# Antibody variants against a DUF2283 protein

The target was a DUF2283 domain-containing protein from uncultured Methanobrevibacter sp.

Target sequence: MNQNKHFNLEFSYDTDVDSIFINIVDEYVYKESIELEEGIILDFDTNGIPVALEILDISSLFGIDKISFENIQDIQMKIKINSCINLELIMVLLVKDRKVKQELDKFIKNDINLPEMVCCSSI

Starting antibody Fv, numbered sequentially along each chain: VH: EVQLVESGGGLVQPGGSLRLSCAASGFTISNYWMHWVRQAPGKGLEWVAYISTKSGSTSYADSVKGRFTISADTSKNTAYLQMNSLRAEDTAVYYCAREPKFDTSPGEAWYWGQGTLVTVSS VL: DIQMTQSPSSLSASVGDRVTITCRASQSVFRFLAWYQQKPGKAPKLLIYSISSLQSGVPSRFSGSGSGTDFTLTISSLQPEDFATYYCQQHQEVPLTFGQGTKVEIK

Predicted complex (target, then binder):
Amino acid sequence: MNQNKHFNLEFSYDTDVDSIFINIVDEYVYKESIELEEGIILDFDTNGIPVALEILDISSLFGIDKISFENIQDIQMKIKINSCINLELIMVLLVKDRKVKQELDKFIKNDINLPEMVCCSSI
Amino acid sequence: EVQLVESGGGLVQPGGSLRLSCAASGFTISNYWMHWVRQAPGKGLEWVAYISTKSGSTSYADSVKGRFTISADTSKNTAYLQMNSLRAEDTAVYYCAREPKFDTSPGEAWYWGQGTLVTVSS
Amino acid sequence: DIQMTQSPSSLSASVGDRVTITCRASQSVFRFLAWYQQKPGKAPKLLIYSISSLQSGVPSRFSGSGSGTDFTLTISSLQPEDFATYYCQQHQEVPLTFGQGTKVEIK
């Protein structure tokens, strides 16, 4: 049984360190983080809700110039928690004035026993 | 139910102008990317332009750049394509299409209108 | 620009046949690949989105598969109403681009 939760997102891109921090707009109480892969960090609140995502070296990860991340057009984040914690991230950027979509799909085993859920969030 | 209805097509001489409309119902265009796509008789599909109604960002195919202008009026829930300096090769059925807000959501899909015919007589 | 190369350009098949249409992108389009059916005088009809997700109201005999650059639309048992032209479409970047189409004719 999938129960979809939906949140509005905000984000901050730090050009100097080439990192993005994406978080739900709602207030939350941080509990714990997991690292899906080196430099990809997902934060959870006390109820197991995924509340923030941090990606380090994002321009290198996507092979896109840093300037494009200063003009992000949209961010869509879907997190599915069952036996795995699955991240599906879509970013819409302007690359040389062209609308371009990029995708990041990562997963890890749910070794911290988070409750099952599906969260679909966007800016 | 989502619907897109194009209008404004017709017969026009080379060098003329037309304005196409895409009236949306069943959703509000204010947070979507809206596209125009055309199909010449017996040919495939060719993308023409898009507008982000949220940011106002636009882009055009090279074949129409400088001659066509896409716009939107969110108060009328309508997108427009102003076509100037029309050429015979612009003869096509013009479709309006809505890009889904969530690419993976079942309730969010590419929706197309039924099209409006533009004929540029040479 | 991303080129979409569709094969074959046309085919003839009998009712009940399995039909396979392929589409190759000149670079990765990730999941941003859709399949459309178009009948003469009609707008394109969405069949498959996100490579393999079946649009509501589309018969289960249609399926999509593939990844990255190579994609396949399959009709498991061709029906008389499946006579149409089929297009793949990438929307990973603008300009949006389409395959040249595959015309499916019932023998």

All structures were predicted, and all outcomes came from comparing those models rather than from measurements.

## 1. Light-chain Phe32

Swapping light-chain phenylalanine 32 to tyrosine greatly reduced predicted binding. Phenylalanine had rested against target Ile90, Lys101 and Glu103. Tyrosine added a hydrogen bond to Glu103 but left Ile90, and nearby contacts slipped. Its hydroxyl probably suited this partly hydrophobic patch poorly.

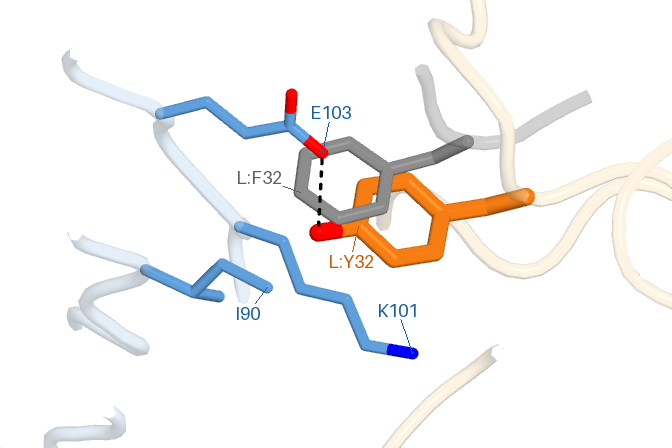
Light-chain phenylalanine 32 (gray) to tyrosine (orange), with target Ile90, Lys101 and Glu103 (blue). Here and below, any dashes link polar atoms that lie close in one sampled model; the description keeps to bonds found in a majority of the models.

## 2. Light-chain Phe32 and Val94

Combining light-chain phenylalanine 32 to tyrosine with valine 94 to glutamate ranked worse than the working design, still the starting antibody. Tyr32 again missed target Ile90. Glu94 preserved valine's contacts with target Arg98 and Lys99 and added a hydrogen bond to the Lys99 backbone, perhaps softening tyrosine's cost.

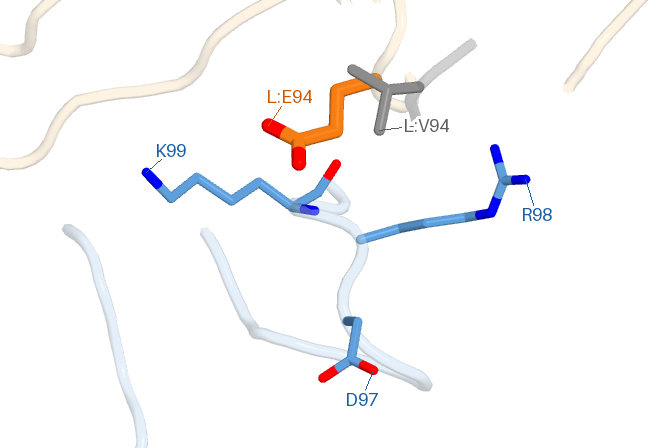
Light-chain valine 94 to glutamate, with target Asp97, Arg98 and Lys99.

## 3. Light-chain Arg31

Changing light-chain arginine 31 to phenylalanine gave a predicted loss. Arginine had formed salt bridges with target Glu88, Glu103 and Asp105. The ring lay against Ile90 and Glu103, but apparently could not replace a positive charge in this acidic patch.

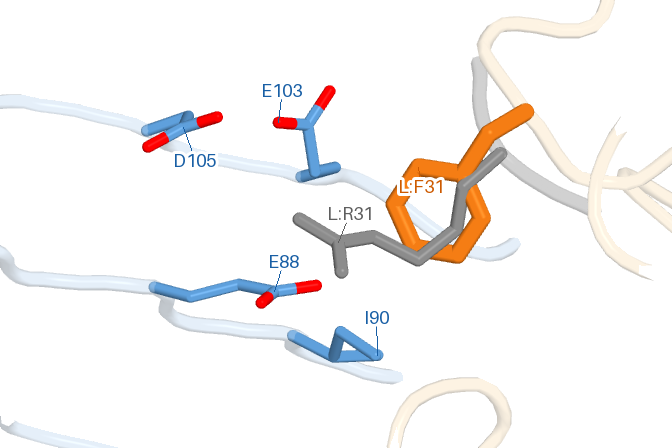
Light-chain arginine 31 to phenylalanine, with target Glu88, Ile90, Glu103 and Asp105.

## 4. Light-chain His91

The swap of light-chain histidine 91 to tryptophan was expected to hurt. Histidine had hydrogen-bonded to target Lys101, whereas tryptophan leaned against it and bonded through its own backbone. The smaller, polar side chain may have fitted better.

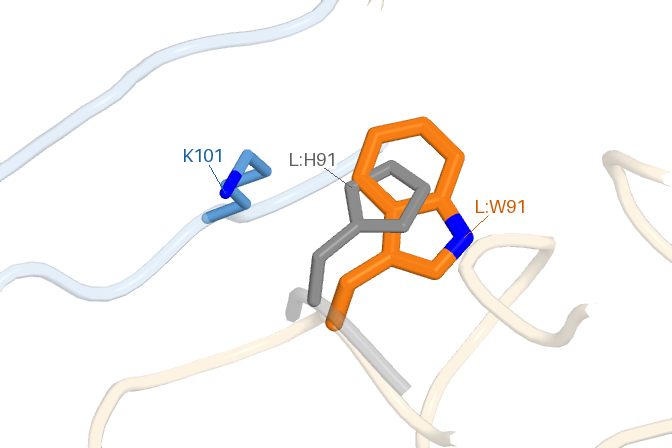
Light-chain histidine 91 to tryptophan, with target Lys101.

## 5. Light-chain Arg31

Light-chain arginine 31 to proline ranked worse. Proline still touched target Glu103, but the salt bridges and the backbone hydrogen bond to Glu103 disappeared, plausibly because proline has neither charge nor an amide hydrogen. Neighboring light-chain Phe30 also lost contact.

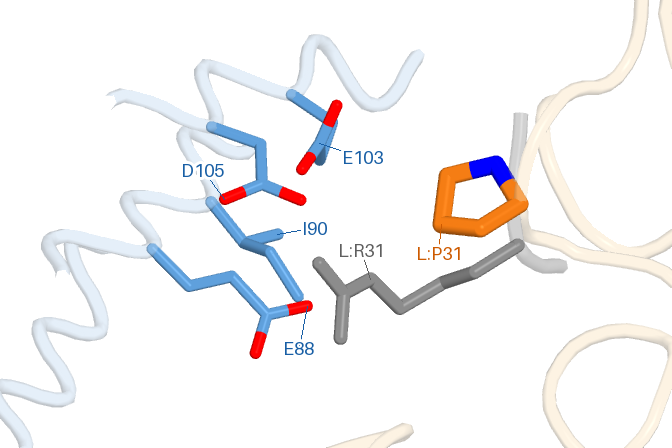
Light-chain arginine 31 to proline, with target Glu88, Ile90, Glu103 and Asp105.

## 6. Light-chain Phe30

With light-chain phenylalanine 30 changed to leucine, predicted binding was essentially unchanged. The ring had touched target Gln102 and Glu103, while leucine reached only Glu103. Heavy-chain Asp103 also lost its backbone hydrogen bond to target Gln76, so neither lost contact seemed essential.

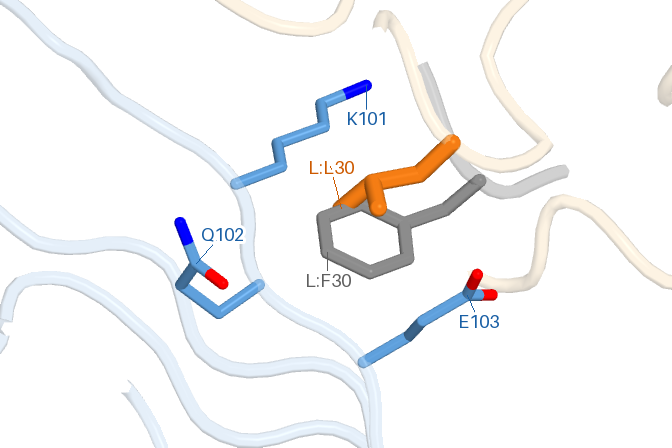
Light-chain phenylalanine 30 to leucine, with target Lys101, Gln102 and Glu103.

## 7. Light-chain Arg31

Light-chain arginine 31 to tyrosine made the antibody less likely to bind, by the model. Tyrosine lay against target Glu103 without arginine's salt bridges or backbone hydrogen bond. Even a polar ring seemed a poor substitute for charge here.

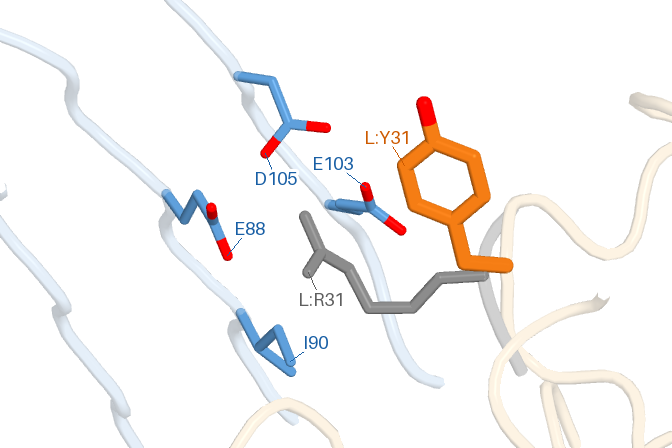
Light-chain arginine 31 to tyrosine, with target Glu88, Ile90, Glu103 and Asp105.

## 8. Heavy-chain Phe102 and Asp103

Heavy-chain phenylalanine 102 to glutamine, together with aspartate 103 to proline, produced a large predicted loss. Phenylalanine had contacted target His6, Gln76 and Ser122; glutamine retained only Gln76, adding a hydrogen bond. Proline touched target Ile90 but gave up aspartate's salt bridge to Lys101 and backbone bond to Gln76. Either swap could have been responsible.

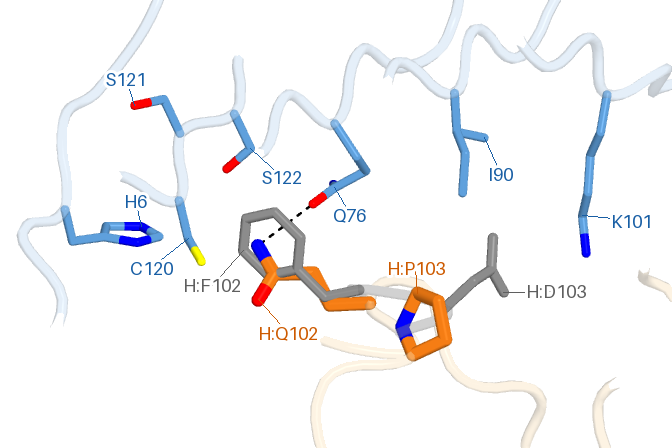
Heavy-chain phenylalanine 102 to glutamine and aspartate 103 to proline, with target residues including His6, Gln76, Ile90, Lys101 and Ser122.

## 9. Light-chain Phe30

Light-chain phenylalanine 30 to glycine ranked about level with the working design. Glycine left target Gln102 and only grazed Glu103. Since removing the whole side chain mattered so little, the ring probably contributed little.

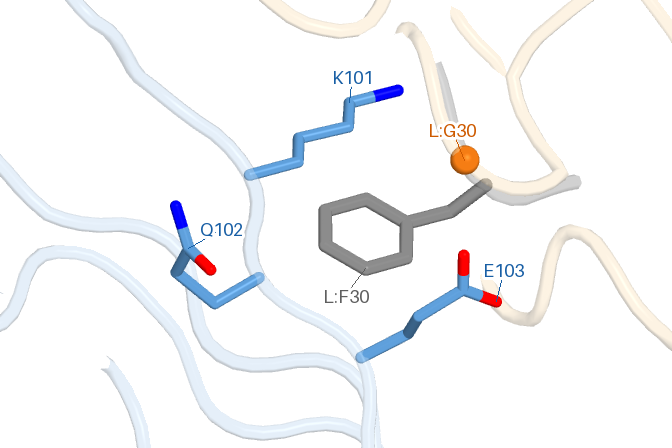
Light-chain phenylalanine 30 to glycine, with target Lys101, Gln102 and Glu103.

## 10. Heavy-chain Glu99 and Lys101

A mutant pairing heavy-chain glutamate 99 to tyrosine with lysine 101 to glutamine ranked far worse. The model could not place it reliably, leaving its contacts unknown. The glutamate had formed salt bridges with target Lys99 and Lys101, while the lysine only brushed target Asp74 and Gln76. Losing the acid was the likelier cause, though neither swap was tested alone.

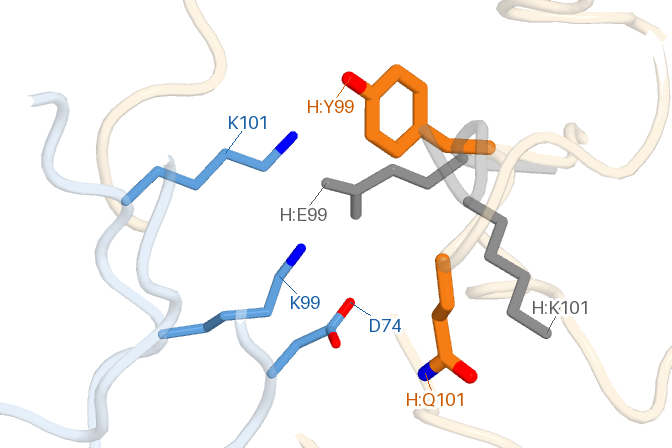
Heavy-chain glutamate 99 to tyrosine and lysine 101 to glutamine, laid onto the earlier pose, with target Asp74, Lys99 and Lys101.

## 11. Light-chain Arg31 and Gln92

Predicted binding fell sharply when light-chain arginine 31 to lysine accompanied glutamine 92 to leucine. Arginine had engaged the acidic patch, and glutamine had hydrogen-bonded to the backbone of target Lys101. Lysine preserved the charge, but the mutant's placement was too uncertain for contacts to explain the loss.

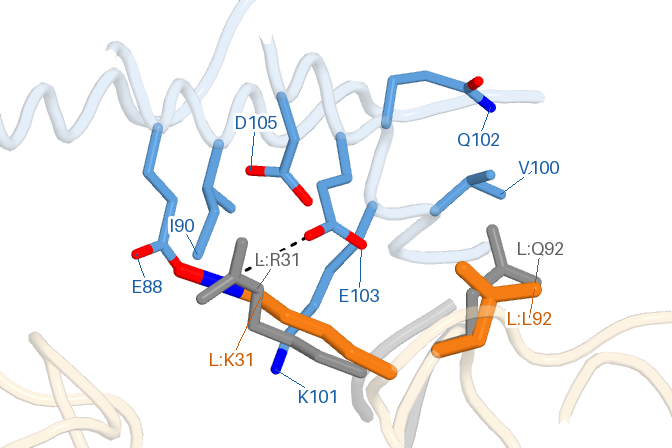
Light-chain arginine 31 to lysine and glutamine 92 to leucine, with target residues including Glu88, Lys101, Glu103 and Asp105.

## 12. Heavy-chain Tyr50 and Ser59

Heavy-chain tyrosine 50 to isoleucine plus serine 59 to arginine reduced predicted binding. Tyrosine had supported target Lys99, which isoleucine scarcely reached. Arginine, unlike serine, met target Asp97 and hydrogen-bonded to its backbone. This may not have repaid the lost ring contact, but the effects were inseparable.

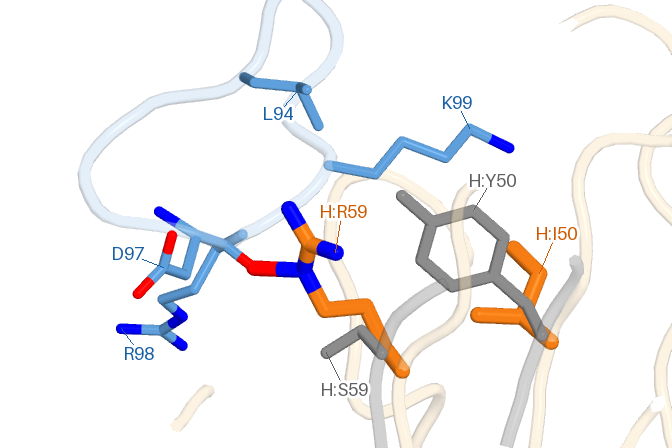
Heavy-chain tyrosine 50 to isoleucine and serine 59 to arginine, with target Leu94, Asp97, Arg98 and Lys99.

## 13. Heavy-chain Thr104

Heavy-chain threonine 104 to arginine made no clear difference to predicted binding. Threonine had skimmed target Lys78 and Glu88; arginine touched Ile90 and formed salt bridges with Glu88 and Glu103. Light-chain Arg31 already paired with those acids, so the extra charge was possibly redundant.

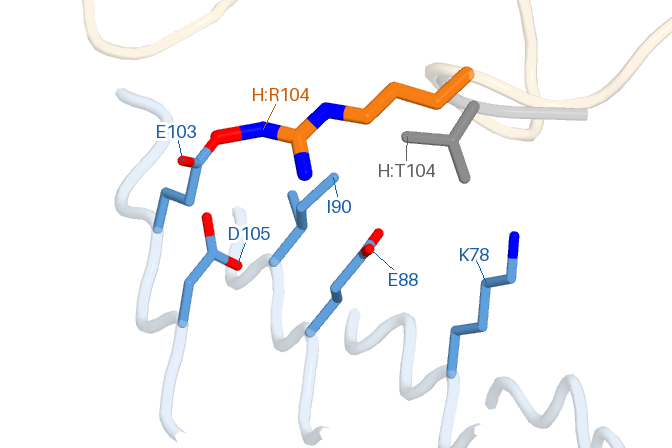
Heavy-chain threonine 104 to arginine, with target Lys78, Glu88, Ile90, Glu103 and Asp105.

## 14. Light-chain Phe30 and Val94

Light-chain phenylalanine 30 to alanine with valine 94 to phenylalanine ranked about the same. Alanine made no lasting contact. Phe94 exchanged target Arg98 for Lys101 while keeping the backbone pairing with Lys99. Heavy-chain Trp33, Tyr50 and Glu99 left target Lys99, and Trp33 gained target Asp74, Gln76 and Lys101. Gains and losses may have balanced.

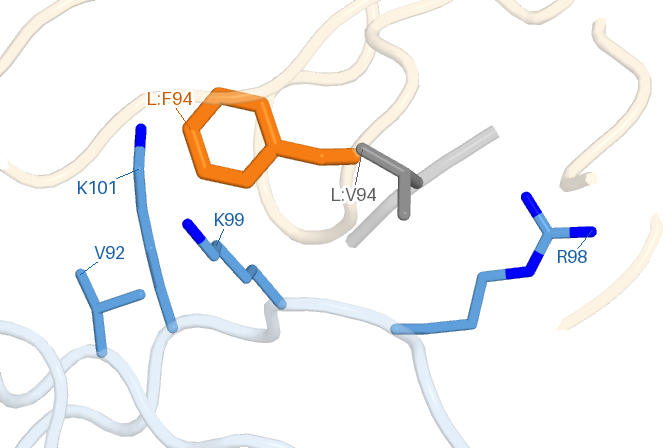
Light-chain valine 94 to phenylalanine, with target Val92, Arg98, Lys99 and Lys101.

## 15. Light-chain Pro95

Swapping light-chain proline 95 to arginine improved predicted binding, and this mutant became the working design. Proline had grazed target Arg98, and arginine held no consistent contact, but the antibody shifted. Heavy-chain Trp33 and Ser52 gained hydrogen bonds to target Asp74, and Trp33 met target Lys101, while heavy-chain Trp33, Tyr50 and Glu99 released target Lys99.

Removing the rigid proline may have let the loop settle differently. Mutant 14 showed similar exchanges without a gain, however, so these contacts did not fully explain the result.

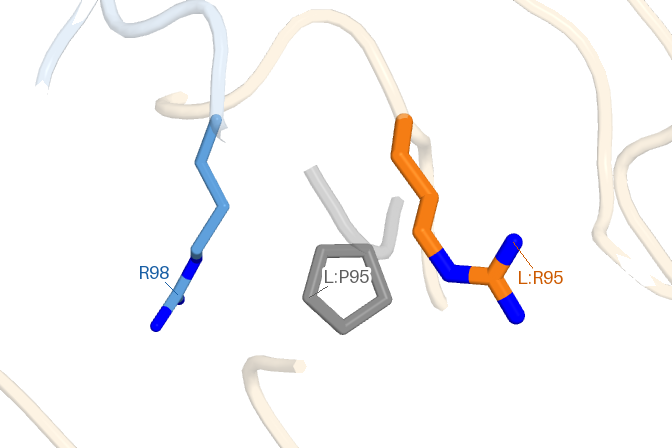
Light-chain proline 95 to arginine, with target Arg98.

## 16. Heavy-chain Lys101 and light-chain Gln92

Adding heavy-chain lysine 101 to tyrosine and light-chain glutamine 92 to leucine brought a predicted gain, and both joined Arg95 in the working design. Tyrosine lay against target Gln76 without the hydrogen bond lysine had made in the shifted pose. Leucine lost glutamine's side-chain bond to target Lys101, but kept the backbone pairing and gained hydrophobic contact with Val100.

Elsewhere, heavy-chain Phe102 reached target Leu89, and heavy-chain Glu108 paired with target Lys78. Better packing may have helped, though neither swap could be credited alone. Leu92 had also appeared in mutant 11, so its value might depend on its companions.

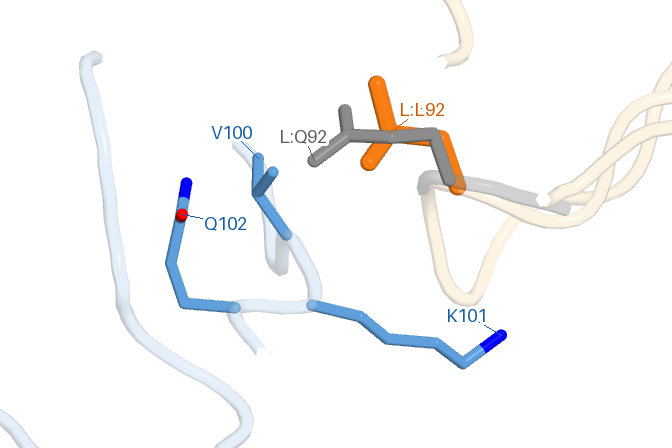
Light-chain glutamine 92 to leucine, with target Val100, Lys101 and Gln102.

## 17. Heavy-chain Phe102

Heavy-chain phenylalanine 102 to tyrosine ranked far worse than the working design. Phenylalanine had nestled among target Gln76, Met77, Lys78, Glu88, Leu89 and Ile90. Tyrosine kept Gln76 and Ile90 but turned toward Val92 and Asp74, hydrogen-bonding to Asp74 and the Gln76 backbone. Heavy-chain Thr104 also lost target Glu88. The hydroxyl probably drew the ring out of a better seat.

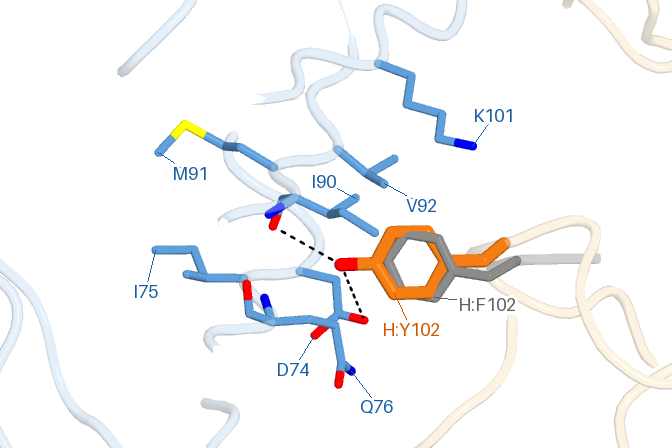
Heavy-chain phenylalanine 102 to tyrosine, with the old binder laid onto the new pose and target residues including Asp74, Gln76, Ile90 and Val92.

## What the predictions favored

Mutant 16 was the best overall, ranking far better than the start with a confidently predicted interface. It carried light-chain Leu92 and Arg95 and heavy-chain Tyr101.

Final sequence: VH: EVQLVESGGGLVQPGGSLRLSCAASGFTISNYWMHWVRQAPGKGLEWVAYISTKSGSTSYADSVKGRFTISADTSKNTAYLQMNSLRAEDTAVYYCAREPYFDTSPGEAWYWGQGTLVTVSS VL: DIQMTQSPSSLSASVGDRVTITCRASQSVFRFLAWYQQKPGKAPKLLIYSISSLQSGVPSRFSGSGSGTDFTLTISSLQPEDFATYYCQQHLEVRLTFGQGTKVEIK

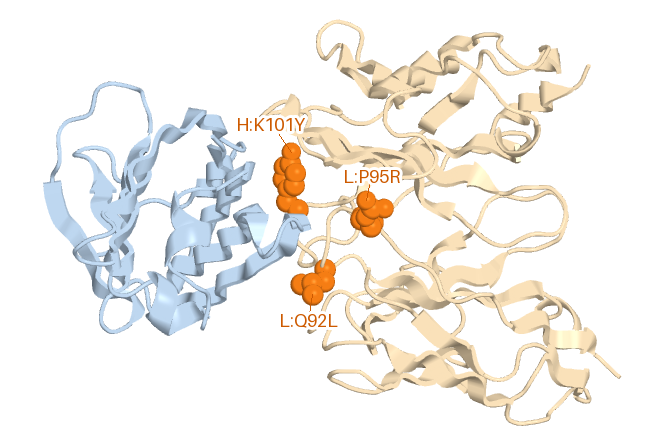
The final complex, with the target pale blue, the binder pale orange and the changed side chains as orange spheres.

The predictions favored phenylalanine at light-chain 32 and heavy-chain 102, both beside target Ile90, arginine at light-chain 31 facing Glu103, and histidine over tryptophan at light-chain 91. Less directly, they supported an acid at heavy-chain 99 opposite target Lys101, and heavy-chain Trp33 bonding to target Asp74.

Light-chain 92 and 94 paired with the backbone of target Lys101 and Lys99 and could carry hydrophobic side chains. The models preferred arginine to proline at light-chain 95, seemingly for an indirect effect, and then heavy-chain Tyr101 together with light-chain Leu92. Light-chain 30 tolerated smaller residues.

The swaps to avoid, by these predictions, were those that removed the charge at light-chain 31, enlarged light-chain 91, or added a hydroxyl to either phenylalanine beside target Ile90, even when it made new hydrogen bonds.